Mutating a minibinder against a universal stress protein

The target is a UspA-like universal stress protein: MPTVLLAIDDDESHVERQIETIAGLPFSGEALTVTILHVFSENPSGASVNQLKTARLARDRLEEAGLETTFAERSGDPAAEVLEHAKDEAVELICVAGRKRSPTGKALFGSVTQDVILNAECPVLVAGDLETEFET

The starting binder has 75 residues: MKLTTEEAEEALAEVLEEAVEELREGGGFEEVANKLFKRRREIAKRLEDEEDKEEILIEFHMEAWQAILEALAER

Predicted complex (target, then binder):
């Protein structure tokens, strides 16, 4: 079944939108696995992903939605490590943190998200990139 | 075989239109998405203007996901 690589940071709002987006996708199989990955830019103390509140939030929410999860961590350049992990596990979809959309409609990606979009061999979903604020 | 910016944009529009049609006909989400983004990557490799490449791919990425999600919502 497909594996989704969920690349998280430590911002709860980003992770909540990523969870919402993944949970709503019409994957064909029921045995979807979500790998919750964090890339530490420096890891002098040997920190692990399970120490991040956002990682635990993602696990709890995705498992509540019926999805299987696992944790992964890497150290180094975030975009490079996300891309390498996706290749190593033959990931079917990468989900990265959302970005702001300017009032003119142009997308504003962070450099990590942009690098992942440009270099991935599988689809990349950026959570929360479609609309900004008009509520009814 | 290099493509001008205009030729690349036309090729990208064609592959997106095909993907949307496949989704509307009941095609599998994962298969259609993977095929579309692979074809995007192949077209990008042939673009002769390196300065335009990133902007074109990023804008296409946004249009593609919007179209995919809309097609899925209609089913």
């Amino acid at each position: 079944m497909p594996t989704v690589l969920l690349a998280i940071d430590d911002d709860e709002s980003h992770v909540e939108r990523q969870i919402e987006t993944i949970a709503g996708l019409p994957f064909s199989g029921e045995a979807l696995t979500v790998t919750i990955l964090h890339v530490f830019s420096e890891n002098p103390s040997g920190a692990s992903v399970n120490q991040l509140k956002t990682a635990r939030l993602a696990r709890d929410r995705l498992e509540e939605a019926g999805l299987e999860t696992t944790f992964a961590e890497r150290s180094g350049d975030p975009a490079a490590e996300v891309l390498e992990h996706a290749k190593d596990e033959a990931v079917e979809l990468i989900c990265v943190a959302g970005r702001k959309r300017s009032p003119t409609g142009k997308a504003l990606f962070g450099s990590v998200t942009q690098d992942v979009i440009l270099n991935a061999e599988c689809p990349v979903l950026v959570a929360g990139d479609l609309e900004t604020e008009f509520e009814t | 075989m290099k493509l001008t910016t205009e030729e690349a944009e036309e090729a990208l529009a064609e592959v997106l239109e095909e993907a949307v049609e496949e989704l509307r006909e009941g095609g599998g989400f994962e298969e259609v998405a993977n095929k579309l983004f692979k074809r995007r990557r192949e077209i990008a490799k042939r673009l002769e203007d390196e300065e335009d490449k990133e902007e074109i791919l990023i804008e296409f990425h946004m249009e593609a996901w919007q179209a995919i999600l809309e097609a899925l919502a209609e089913r």

The site combines a target loop around Leu25 to Ser28, a helix bearing Ile117 and Leu118, and a stretch running through Pro123 into a strand at Val124. The binder meets it with its second and third helices. All structures and outcomes here are computed, not measured, with each effect inferred by comparing predicted interfaces. Each mutant is made from the incumbent, the best design so far, and mutations always refer to the binder.

Does Glu54→Asn with Met62→Arg compromise binding relative to the starting design? No, predicted binding is about equal, and the start remains the incumbent. On the binder's third helix, Asn54 still rests against target Leu118. Arg62 keeps methionine's contact with target Phe109 and adds a hydrogen bond to the target's Ala107 backbone, with no evident net benefit.

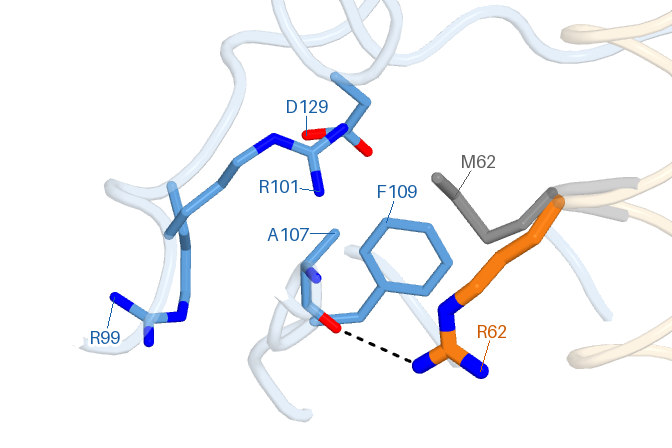
Met62→Arg, with the old side chain gray, the new one orange, and target residues including Ala107 and Phe109 blue. Only one of the repeated predictions is pictured each time, with dashes for its possible hydrogen bonds; only those that persist from model to model count as bonds in the text.

Would you expect Phe29→Leu, Arg40→His and Ile58→Gly to help the binder engage the target? No, they are predicted to hinder engagement. On the second helix, Leu29 only grazes the target loop that phenylalanine covered, and His40 loses arginine's hydrogen bond to the target's Ile117 backbone. On the third, glycine gives up isoleucine's packing against target Phe109, Gln114, Ile117 and Leu118. Any of these losses could contribute.

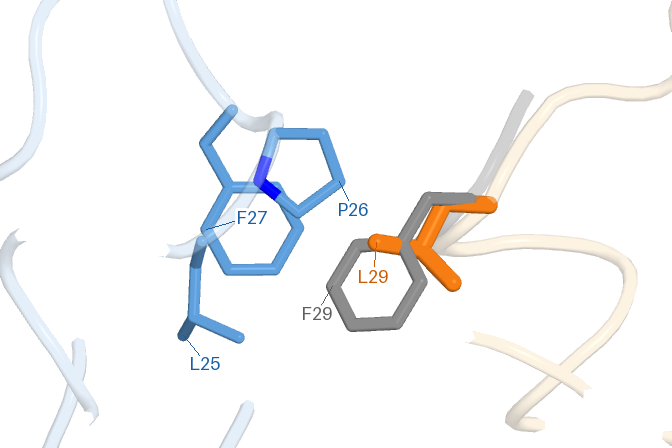
Phe29→Leu beside target Leu25, Pro26 and Phe27.

Does Phe29→Glu with Glu54→Met impair binding? Yes, predicted binding is severely impaired. The mutant cannot be placed reliably on the target, so its contacts are unknown. Putting a charge where phenylalanine met the target's nonpolar Leu25, Pro26 and Phe27 is a plausible cause, though Met54 may share the blame.

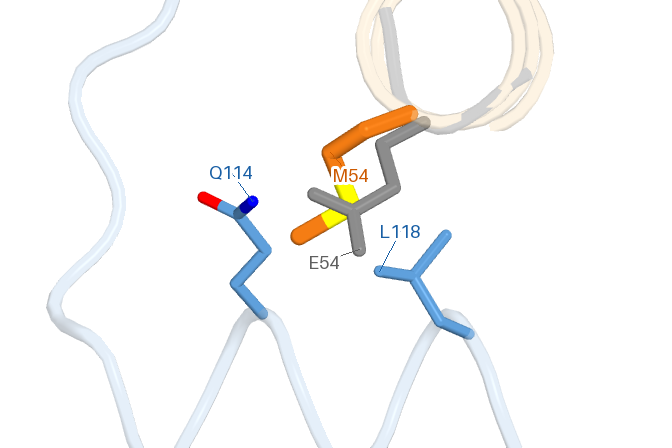
Glu54→Met, overlaid on the incumbent's pose, near target Gln114 and Leu118.

Does the mutant with Phe37→His and Glu54→Asp represent an improvement? Yes, a predicted improvement, and it becomes the incumbent. On the second helix, Phe37 lay against target Pro123. Histidine keeps that contact, extends it to Glu121 and Cys122, and hydrogen-bonds to the target backbone at Ala120 and Cys122, which a phenyl ring cannot do. Binder Asp54 stays on target Leu118, while binder His61 gains contact with target Val126. The new bonds probably help, but neither mutation is tested alone.

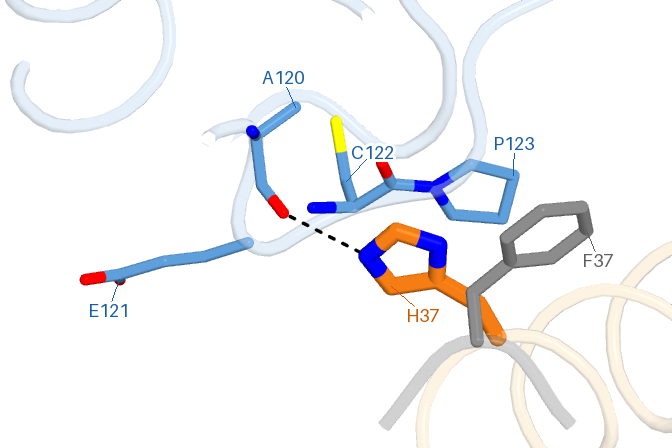
Phe37→His beside target Ala120, Glu121, Cys122 and Pro123.

What's the verdict on Ala33→Gly with Ile58→Met? Unfavourable, with weaker predicted binding. The contacts do not explain it: binder position 33 skims target Pro123 either way, and methionine meets the same residues as isoleucine. Glycine may loosen the second helix, or the flexible methionine may cost more to hold in place.

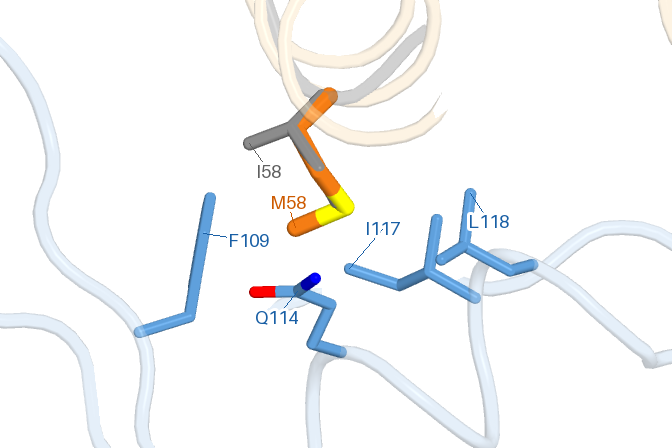
Ile58→Met among target Phe109, Gln114, Ile117 and Leu118.

What's the binding outcome of Leu57→Arg with Glu59→Tyr? A predicted reduction. On the third helix, Arg57 retains contact with target Leu118 and bonds to its backbone, but Tyr59 forfeits a salt bridge to target Arg101. Binder Arg40, Arg41 and His61 also lose contacts, so the new hydrogen bond seems insufficient compensation.

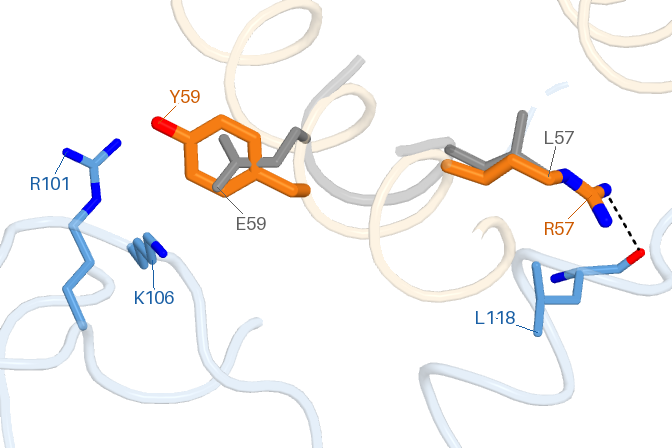
Leu57→Arg and Glu59→Tyr with target Arg101, Lys106 and Leu118.

Does Glu30→Arg with Glu55→Phe compromise binding relative to the incumbent? Yes, modelled binding suffers. On the second helix, Arg30 turns a like-charge pairing with target Glu92 into a salt bridge, but sacrifices glutamate's hydrogen bonds to target Ser28. Position 55, on the third helix, has no lasting target contact before or after. Matching charges evidently does not guarantee a gain.

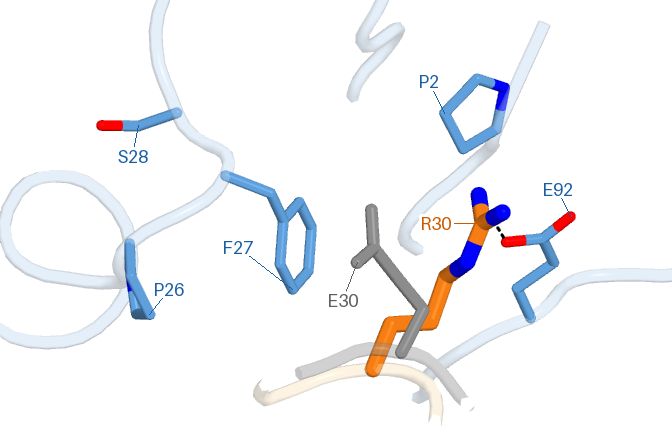
Glu30→Arg near target Phe27, Ser28 and Glu92.

Would you expect Glu59→Trp and Leu72→Trp to help engagement? No, they are predicted to hinder it greatly. Trp59 loses the salt bridge to target Arg101, while Trp72, late in the third helix, meets only target Pro26, as leucine did. Binder Phe29 also leaves target Leu25, and binder Glu30 loses its bonds to target Ser28, suggesting that added bulk disturbs the fit along this loop.

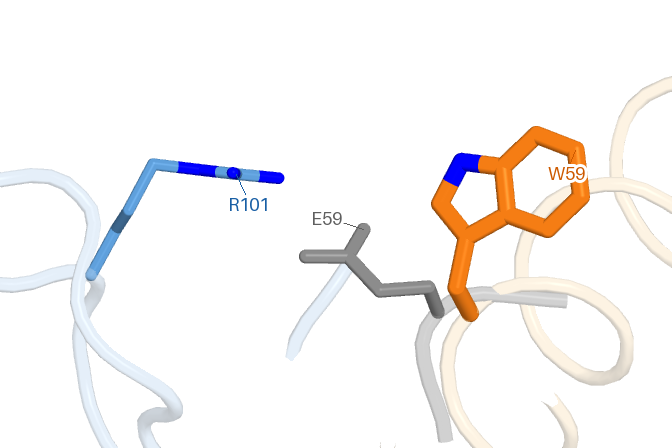
Glu59→Trp with target Arg101.

Does Phe29→Tyr with Ile58→Phe impair binding? Yes, the predicted impairment is large. No dependable bound arrangement emerges from which to read contacts. Both original residues nestle against largely nonpolar target patches, where an extra hydroxyl or a bulky ring might not fit, but their effects cannot be separated.

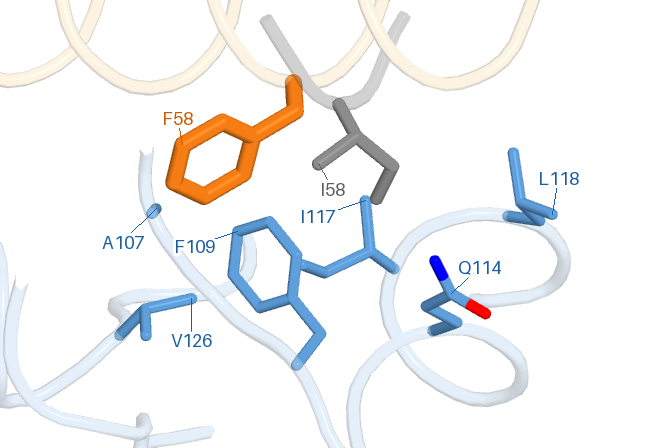
Ile58→Phe with target Phe109, Gln114, Ile117 and Leu118.

Does the mutant with Glu30→Leu, His61→Asn and Met62→Gln represent an improvement? Yes, a large predicted improvement, and all three mutations are carried forward. Leu30 gives up the bonds to target Ser28, but removes a negative charge near target Glu92 and lies against target Phe27 and Leu93, which plausibly suit a nonpolar side chain. Asn61 keeps histidine's contact with target Ile117 and trades its other packing for a hydrogen bond to the Val124 backbone, a bond histidine made in the starting design. Gln62 stays on target Phe109. Binder Asn34 also bonds to the target's Glu92 backbone, and binder Ala33 settles onto target Pro123. The credit belongs to the set.

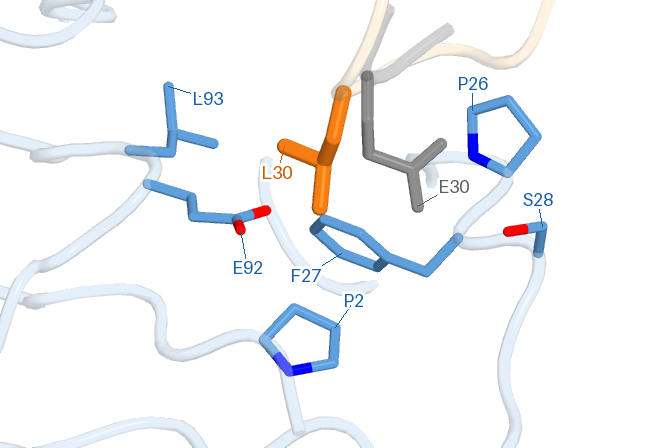
Glu30→Leu among target Phe27, Ser28, Glu92 and Leu93.

What's the verdict on Ala33→Val with Asn61→Pro? Strongly unfavourable, with much weaker predicted binding. Valine keeps alanine's contact with target Pro123, but proline loses both target Ile117 and the bond to Val124. Lacking a backbone amide hydrogen, proline may also distort the third helix. Binder Arg40 loses its hydrogen bond too, and contacts gained elsewhere do not appear to compensate.

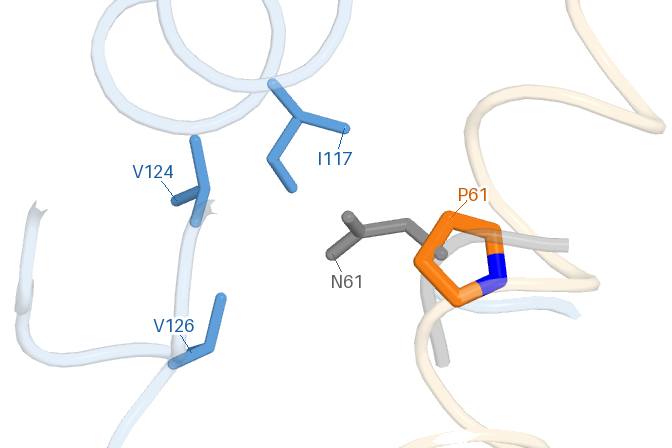
Asn61→Pro with target Ile117, Val124 and Val126.

What's the binding outcome of Leu30→Tyr with Ile58→Val? A reduction in computed binding. Tyr30 keeps target Leu93 but exchanges Phe27 for Glu92, and binder Ala33 slips off target Pro123. Val58 keeps isoleucine's partners and adds target Ile117. The ring may be too large or the valine too short for a snug fit.

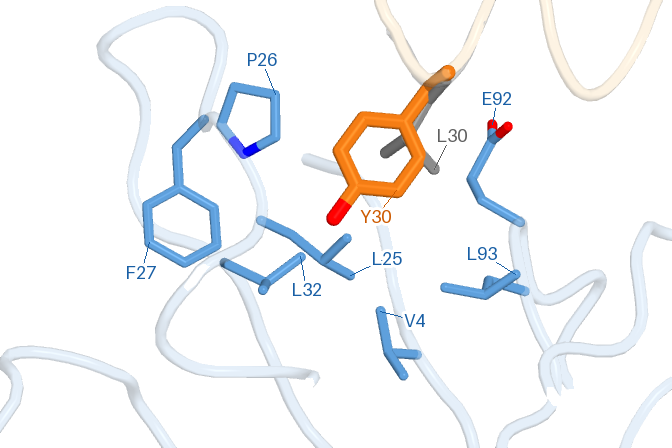
Leu30→Tyr near target Phe27, Glu92 and Leu93.

Does Gly28→Asp with Phe29→Leu compromise binding relative to the incumbent? No, it is a predicted improvement, and this mutant takes over. Asp28, in a binder loop, brushes target Ser28 where glycine had no stable contact. Leu29 keeps target Leu25 but lets go of Phe27, while binder Glu59 gains packing and a backbone hydrogen bond at target Ala107. The local contacts offer little explanation. Leu29 appeared earlier in a losing mutant, so its companions or its background evidently matter.

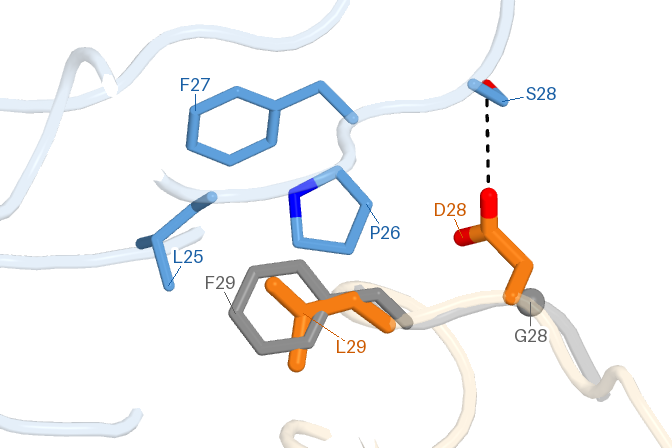
Gly28→Asp and Phe29→Leu beside target Leu25 through Ser28.

Would you expect Leu29→Ile, Asn61→Asp and Leu72→Phe to help engagement? No, they are expected to hinder it. Ile29 shifts from target Leu25 to Pro26 and Phe27, and Phe72 stays on target Pro26. Asp61 scarcely reaches target Ile117 and loses the Val124 bond, perhaps because a carboxylate cannot donate a hydrogen bond as an amide can. Binder Glu59 also leaves target Ala107.

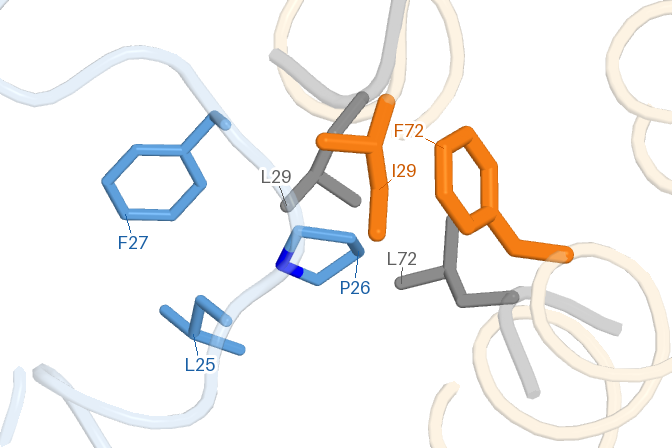
Leu29→Ile and Leu72→Phe with target Leu25, Pro26 and Phe27.

Do Asn34→Ser, Asp54→Lys and Glu59→Pro impair binding? No, predicted binding is left about intact, and the incumbent stays. The shorter Ser34 loses the bond to target Glu92 and most contact with Pro123, and Pro59 abandons target Ala107. Gains may offset this: Lys54 bonds to target Gln114 while keeping Leu118, and binder Ile58 regains target Ile117.

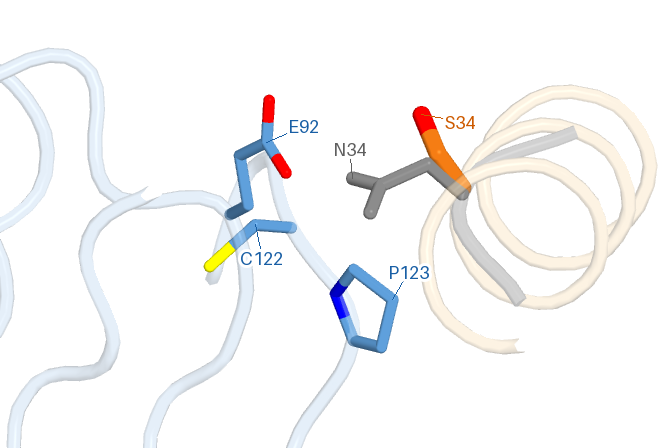
Asn34→Ser near target Glu92, Cys122 and Pro123.

Does the mutant with Asp28→Arg and Gln62→Leu represent an improvement? No, predicted binding is about the same, so neither mutation is kept. Arg28 replaces a glancing contact with a salt bridge to the target's Glu30, and Leu62 touches target Val126 as well as Phe109. Binder Glu59 loses its hold on target Ala107, possibly cancelling these gains.

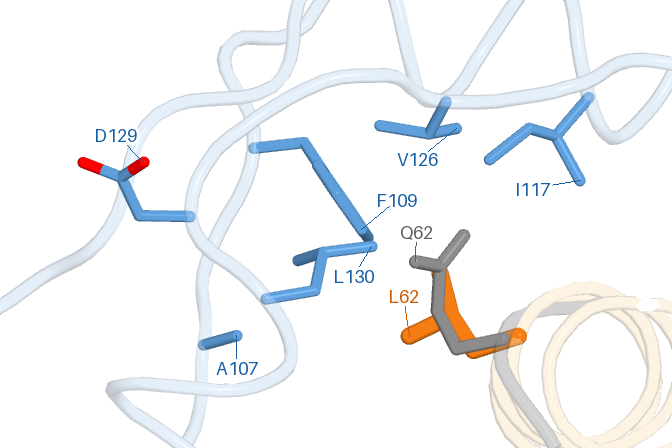
Gln62→Leu near target Ala107, Phe109 and Val126.

The best design, predicted to bind far better than the start, carries Gly28→Asp, Phe29→Leu, Glu30→Leu, Phe37→His, Glu54→Asp, His61→Asn and Met62→Gln: MKLTTEEAEEALAEVLEEAVEELREGGDLLEVANKLHKRRREIAKRLEDEEDKDEILIEFNQEAWQAILEALAER

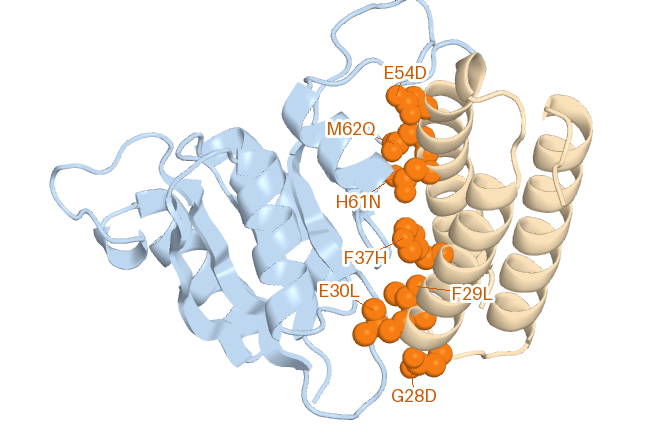
The final complex, with the target pale blue, the binder pale orange, and side chains that differ from the start as orange spheres.

The predictions favour well-sized nonpolar side chains combined with hydrogen bonds to the target's backbone, though every preference is inferred from mutations made in groups. For packing, they favour binder leucines at 29 and 30 against target Leu25, Phe27 and Leu93, and isoleucine at 58 against target Phe109, Gln114 and Leu118. Binder Ala33, Leu57 and Leu72 add to this surface, as does the never-varied Trp65, which also bonds to target Val124. For backbone bonds, they favour binder His37 at target Ala120 and Cys122, binder Arg40 at target Ile117, and binder Asn61 at target Val124.

Binder positions 28, 54 and 62 appear tolerant of different side chains. Judging by the mutants predicted to bind worse, the choices to avoid in the binder are glutamate, tyrosine or isoleucine at 29, arginine or tyrosine at 30, replacements for Ile58, aromatic rings at 59 or 72, and proline or aspartate at 61.